Q: What is the target?

A: It is TusC, a sulfurtransferase complex subunit from a Porticoccaceae bacterium. The site is a mostly helical surface mixing nonpolar and charged side chains.

Q: Here is the target sequence: MTNTTHSGGPEPTDTSPEKNILLLCRSAPYGGALARETLETALAAGAMGYSVSLLFLDEGVWQLLDNQKPIAIHTKNHQAMLGALPLYEVDKLFVERSSLTQRQLNKRDINPGVTVLDTTEIKGLFQSSDCILSF

The binder to be changed is this nanobody: QVQLQESGGGLVQAGGSLRLSCAGSGRIPSDSIIAWFRQAPGKEREFVSSIFWDDGFIVYRDSVKGRFTIARDNAANAVYLQMNSLKPEDTAVYYCAAYLAYNNKTYWGQGTQVTVSS

The predicted pose of the binder on its target:
Amino acid sequence: MTNTTHSGGPEPTDTSPEKNILLLCRSAPYGGALARETLETALAAGAMGYSVSLLFLDEGVWQLLDNQKPIAIHTKNHQAMLGALPLYEVDKLFVERSSLTQRQLNKRDINPGVTVLDTTEIKGLFQSSDCILSF
Amino acid sequence: QVQLQESGGGLVQAGGSLRLSCAGSGRIPSDSIIAWFRQAPGKEREFVSSIFWDDGFIVYRDSVKGRFTIARDNAANAVYLQMNSLKPEDTAVYYCAAYLAYNNKTYWGQGTQVTVSS
């Protein structure tokens, strides 16, 4: 038709920015389905090619307890999902510093490979995300 | 420690089907995740599909969704990947992997070649 098929075709979609999804993990791994649903969403989105970040805050920090400690059966499956995230190219895991300190936890108490963020860094993470889902 | 043995690879015409099998040594722990990956020459290994051993939660790479089906068989201590409507782009070495949560390690099979001719 025309040499301008770039403008008439799906040209913009070929160069569309990668979508960045931020999942807020606010729930403890016990007493409900929300912690599990967060991880299932992360796995599915990662498998679909989205750039997925997880931010653990509030009671969600309890999901990150050192996997060398004894774990209840339902938390055992939860830790398996967390450890498997890199297989799905989901490797951007963050935790809010204040949520840790309020619970008398520090970096050595939680899973390795999780980056501790302060308030300024979290604001930046929110600003760079295309979609934010809270659990 | 687990040893994985893949089988079922081969040469097939585009549009055809193959069924891959992954058999594990001994009983698979309930908190294991069994997955298929593939690697074409000169490319990085990529995720294809996975199944959680305990509750059967399944994930598929978007490009294979609707064409590939993963399933487990407890009696055979095995996981299968049914690959339908194969395309030349599916040509790769397919690897079975088992993630075992108790030691946070992933164990890999030796791979099985799948070649889809146009």

How are its mutants judged?

A: Each is compared with the parent, the best design so far. Every binding verdict comes from scoring a predicted structure, with nothing measured.

Q: What happens with proline in place of Ser50, in CDR2?

A: It underperforms in silico. Proline still rests against the target's Tyr88 but cannot make serine's hydrogen bond to it, which may outweigh new contacts nearby.

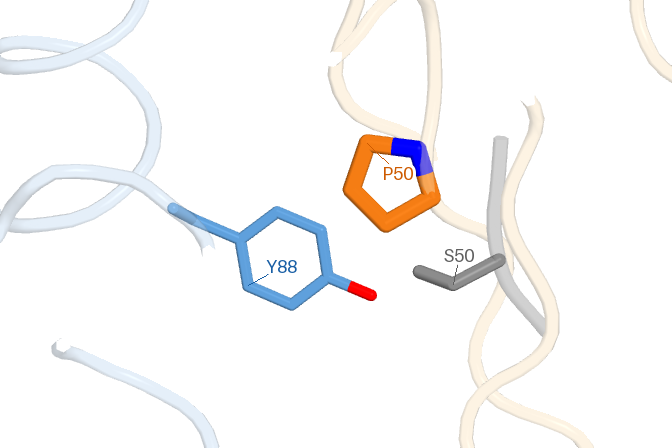
Proline (new, orange) in place of Ser50 (old, gray), beside the target's Tyr88 (blue). Dashes in these pictures mark polar contacts in a single prediction; the discussion ignores those that don't recur across predictions.

Q: What about tryptophan in place of Phe57 in CDR2, with glutamine in place of Tyr99 and leucine in place of Asn104 in CDR3?

A: This mutant is far less likely to bind, by the model, and has no reliable pose. In the parent, Phe57 meets the target's Glu40, and Tyr99 lies along the target helix from Ala80 to Leu87. Disturbing either could be responsible.

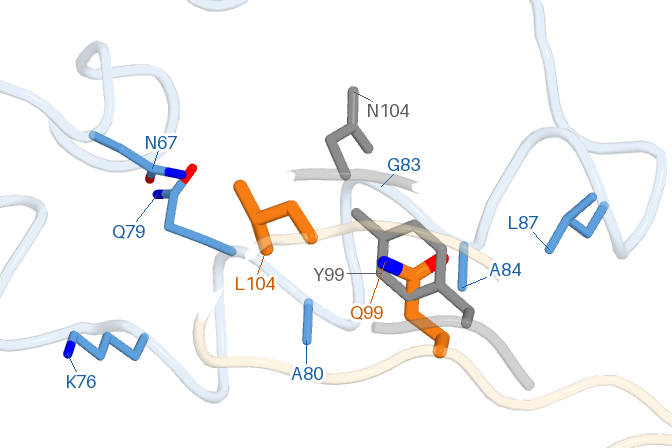
Glutamine in place of Tyr99 and leucine in place of Asn104, near target Ala80, Gly83 and Leu87.

Q: And asparagine in place of Ser30 and arginine in place of Ile33 in CDR1, plus tryptophan in place of Asp55 in CDR2?

A: They are predicted to impair binding severely, leaving no trustworthy complex. Losing Asp55's salt bridge to the target's Arg36 may contribute, as may putting a charge near its Ala84 and Tyr88.

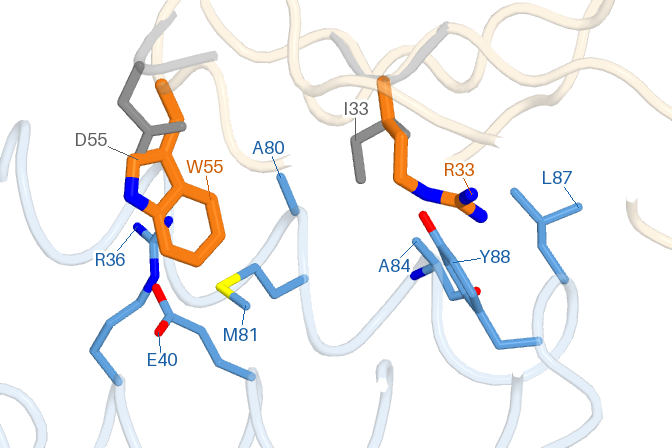
Tryptophan in place of Asp55 and arginine in place of Ile33, overlaid on the parent's pose near target Arg36 and Tyr88.

Q: How about leucine in place of Phe57 and, in CDR3, phenylalanine in place of Ala101?

A: The pair is far inferior by the score. The original residues touch the target's Glu40 and Ala80 respectively, but the mutant's placement is uncertain, and this result cannot separate the changes.

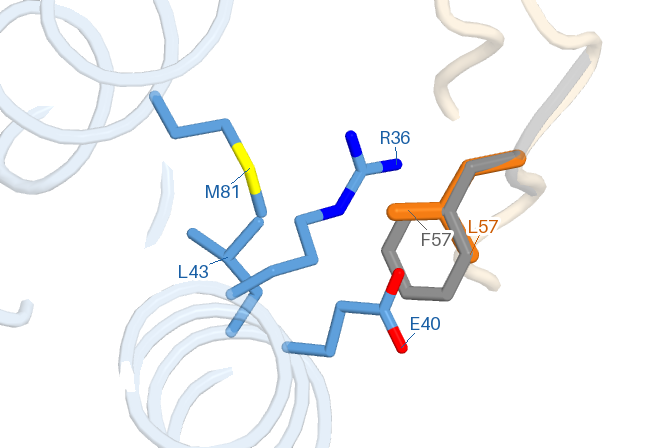
Leucine in place of Phe57, overlaid on the parent's pose near target Glu40 and Leu43.

Q: What of leucine in place of Ile28 in CDR1 and leucine in place of Thr106 in CDR3?

A: This mutant outperforms in silico and becomes the parent. Position 28 makes no lasting contact either way. Leu106, like threonine, touches the target's Leu87 and plausibly offers a better hydrophobic match, though its effect is not isolated.

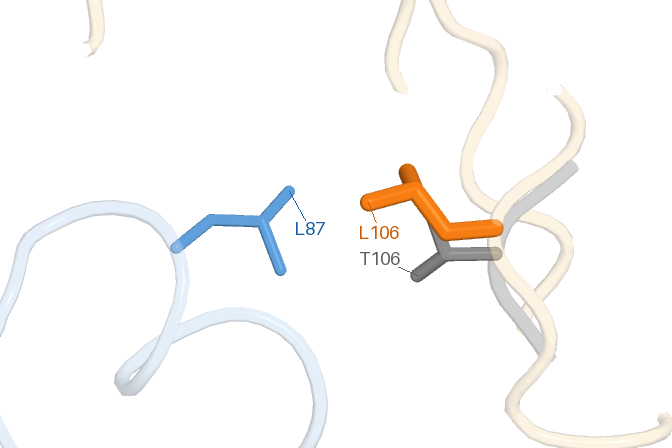
Leucine in place of Thr106, beside target Leu87.

Q: Suppose it gets proline in place of Ser50, methionine in place of Trp53 and histidine in place of Tyr99?

A: Together they are predicted to improve binding, and all are kept. Proline gives up the hydrogen bond to the target's Tyr88, while the binder's Ala35 and Phe37 close in on that ring. His99 retains only target Ala80 and Ala84, and CDR2 position 53 has no steady partner. Since proline alone hurts the starting design, the contacts do not settle what helps.

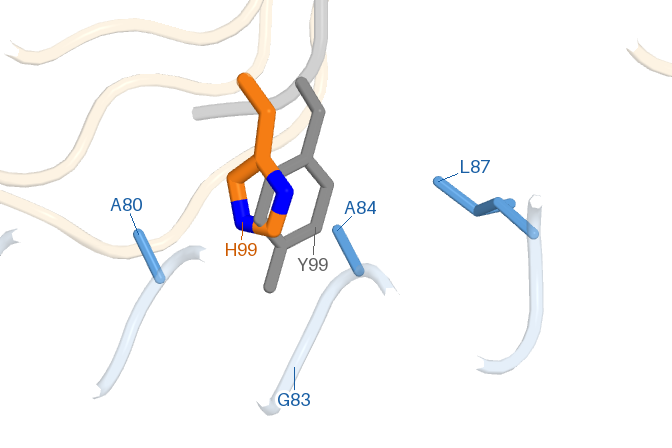
Histidine in place of Tyr99, with target Ala80, Gly83, Ala84 and Leu87.

Q: What about tyrosine in place of Ala35, glycine in place of Asp54 and arginine in place of Phe57?

A: The mutant underperforms badly in silico, with no dependable pose. Tyrosine in CDR1 may crowd the target's Tyr88. In CDR2, glycine removes a salt bridge to target Arg36 and a hydrogen bond to target Asn77, and arginine replaces a ring lying against target Leu43.

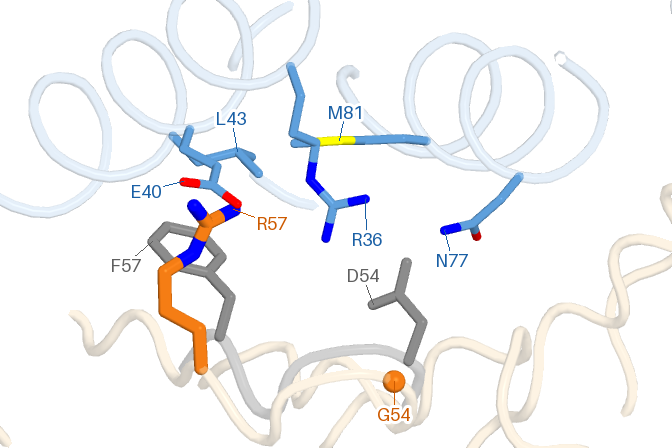
Arginine in place of Phe57 and glycine in place of Asp54, overlaid on the parent's pose near target Arg36, Leu43 and Asn77.

Q: And tryptophan in place of Leu106?

A: Binding becomes far less likely, by the model, and no convincing complex forms. The double ring is probably too bulky for the space beside the target's Leu87.

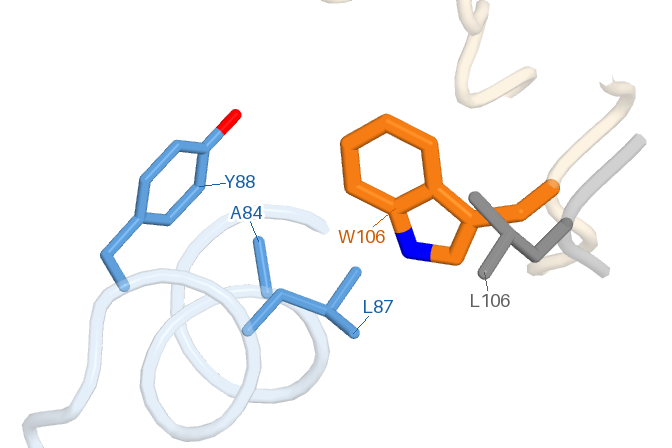
Tryptophan in place of Leu106, near target Ala84, Leu87 and Tyr88.

Q: What does serine in place of Phe57 do?

A: It is predicted to impair binding greatly, leaving the pose uncertain. Phenylalanine covers the target's Glu40 and Leu43, which a small polar side chain presumably cannot do.

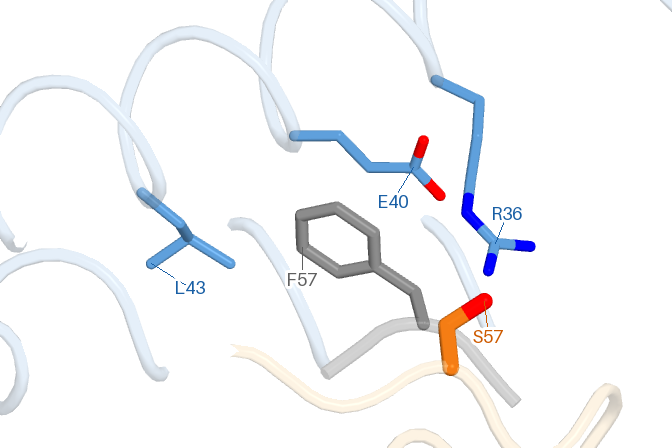
Serine in place of Phe57, near target Arg36, Glu40 and Leu43.

Q: How about arginine in place of Phe52, glutamate in place of Asp54 and alanine in place of Asp55, all in CDR2?

A: By the score this is far inferior, and it lacks a reliable pose. Phe52 sits on the target's nonpolar Leu43 and Met81, and both aspartates pair with its Arg36. Adding a positive charge while removing a negative one may spoil both arrangements.

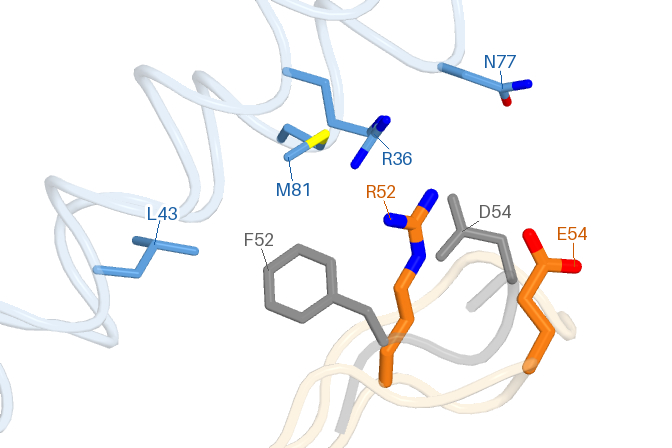
Arginine in place of Phe52 and glutamate in place of Asp54, near target Arg36, Leu43, Asn77 and Met81.

Q: And methionine in place of Phe52, isoleucine in place of Phe57 and methionine in place of Leu106?

A: In silico, it underperforms by a wide margin. Met106 still reaches the target's Leu87, but Met52 loses target Met81, and Ile57 loses target Leu43 and only grazes Glu40. Hydrophobicity alone seems not to replace the rings.

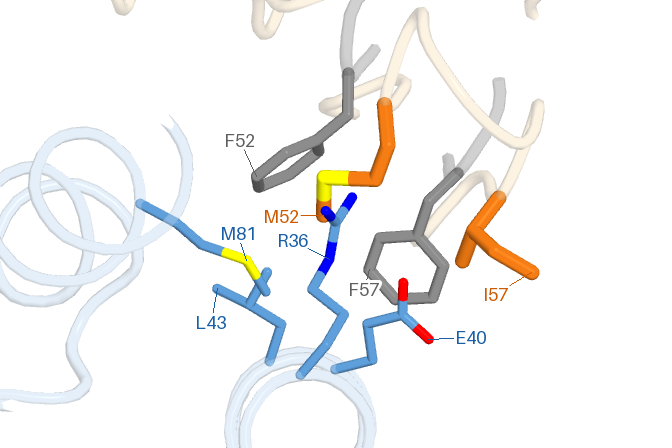
Methionine in place of Phe52 and isoleucine in place of Phe57, near target Glu40, Leu43 and Met81.

Q: What about glycine in place of Phe52?

A: The model makes it much less likely to bind. Contact with the target's Leu43 and Met81 vanishes, the nanobody shifts, and hydrogen bonds to target Asn77 and Ala47 break. The ring appears to anchor the pose.

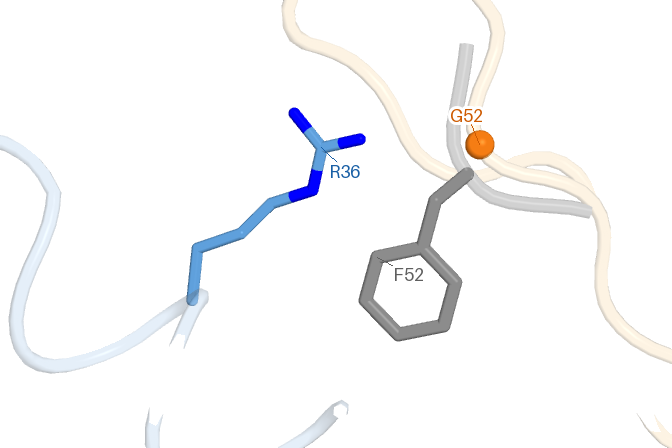
Glycine in place of Phe52 near target Arg36, with the parent overlaid on the new pose.

Q: What comes of serine in place of Pro50 and threonine in place of Leu106?

A: Restoring these starting residues is inferior by the score. The hydrogen bond to the target's Tyr88 returns, but the binder's Ala35 and Phe37 leave that ring, and threonine offers target Leu87 less nonpolar surface. In this parent, packing may matter more than the bond.

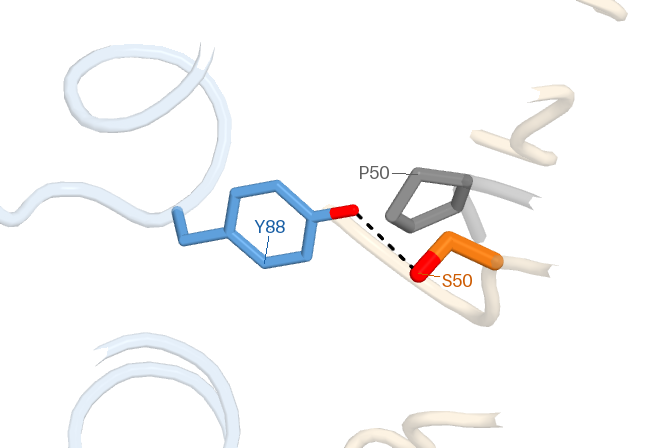
Serine in place of Pro50, beside target Tyr88.

Q: And glutamate in place of Pro50 with lysine in place of Phe57?

A: They are predicted to impair binding sharply, and no credible pose emerges. Both put charges where nonpolar side chains met the target's Tyr88 and Leu43, probably a costly burial.

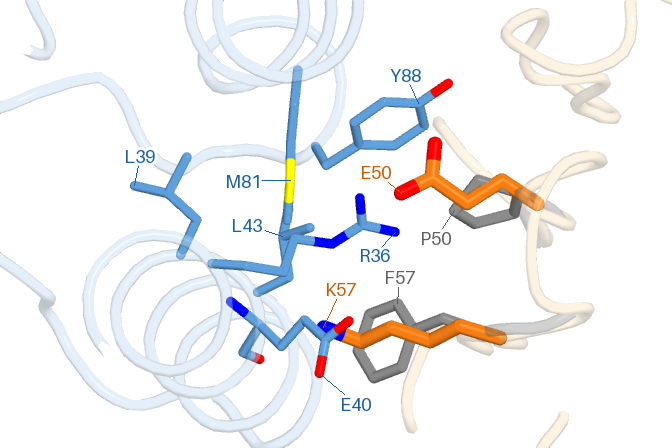
Lysine in place of Phe57 and glutamate in place of Pro50, overlaid on the parent's pose near target Glu40, Leu43 and Tyr88.

Q: What about phenylalanine in place of both Val59, in CDR2, and Asn104?

A: The mutant is about level by the score, so the parent stays. Phe59 extends from the target's Leu43 to its Ala47 and Tyr88, and Phe104 settles against target Asn67, Lys76, Gln79 and Ala80. Why the added contact brings no gain is unclear.

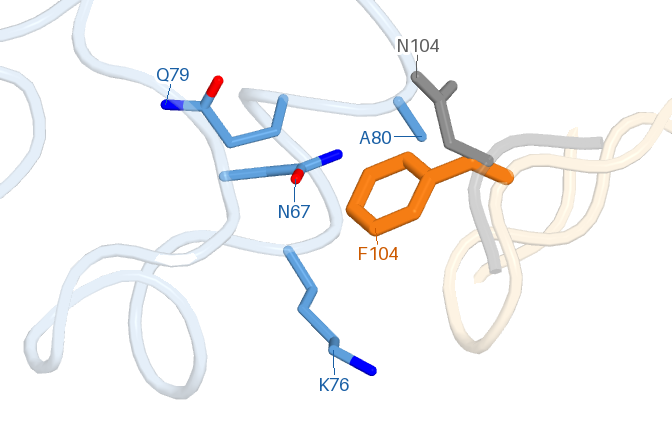
Phenylalanine in place of Asn104, with target Asn67, Lys76, Gln79 and Ala80.

Q: How does phenylalanine in place of Ala101 fare alone?

A: It is superior by the score and is carried forward. Alanine only brushes the target, whereas the ring lies on its Asn77, Ala80 and Met81, apparently filling spare room. The binder's Asp31 takes over from Asp54 in hydrogen bonding to that Asn77. This points to Leu57 as the trouble in the earlier pairing, though the parent differs.

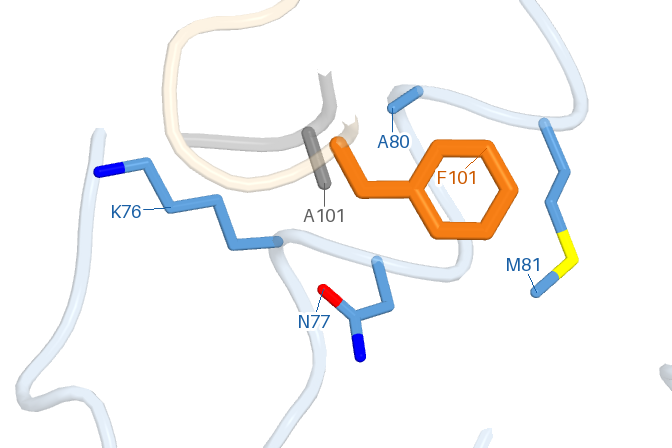
Phenylalanine in place of Ala101, with target Lys76, Asn77, Ala80 and Met81.

Q: And methionine in place of Pro50?

A: It underperforms heavily in silico. Methionine meets the target's Ala44 instead of Tyr88, the pose moves, and the binder's Phe37 loses target Leu87 and Tyr88. The longer chain probably does not fit.

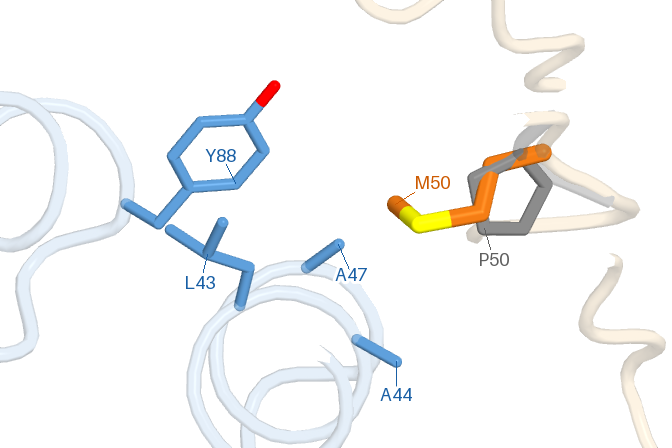
Methionine in place of Pro50 near target Ala44 and Tyr88, with the parent overlaid on the new pose.

Q: Which design is best overall?

A: The one carrying Leu28, Pro50, Met53, His99, Phe101 and Leu106. By the model it is far more likely to bind than the start, and its interface is confidently predicted. Its sequence is: QVQLQESGGGLVQAGGSLRLSCAGSGRLPSDSIIAWFRQAPGKEREFVSPIFMDDGFIVYRDSVKGRFTIARDNAANAVYLQMNSLKPEDTAVYYCAAHLFYNNKLYWGQGTQVTVSS

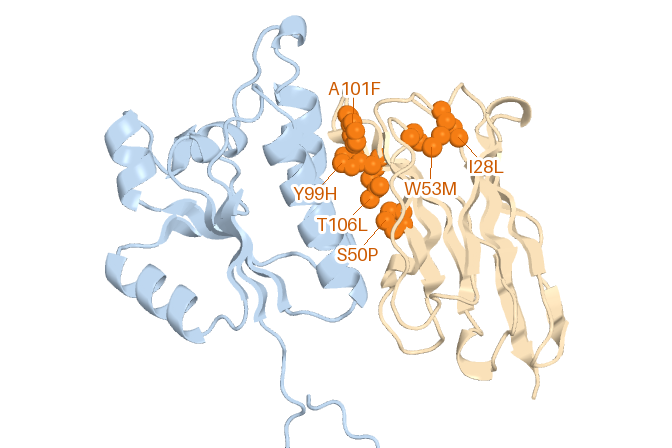
The final complex, with the target pale blue, the binder pale orange and side chains that differ from the start as orange spheres.

Q: What does this target want from a binder?

A: The predictions favor phenylalanines at binder positions 52, 57 and 101, covering the target's Glu40, Leu43, Ala80 and Met81. Around its Leu87 and Tyr88, they favor compact residues at 35 and 50 and a medium hydrophobic one at 106, alongside the framework's Phe37 and Phe47. Proline at 50 is favored only in company with other changes. The best design also pairs Asp54 and Asp55 with target Arg36, and Arg61 with target Glu89, though no mutant isolates these salt bridges. The predictions argue against shrinking the rings at 52 and 57, long side chains at 50, tryptophan at 106 and, less certainly, charges at the nonpolar contacts.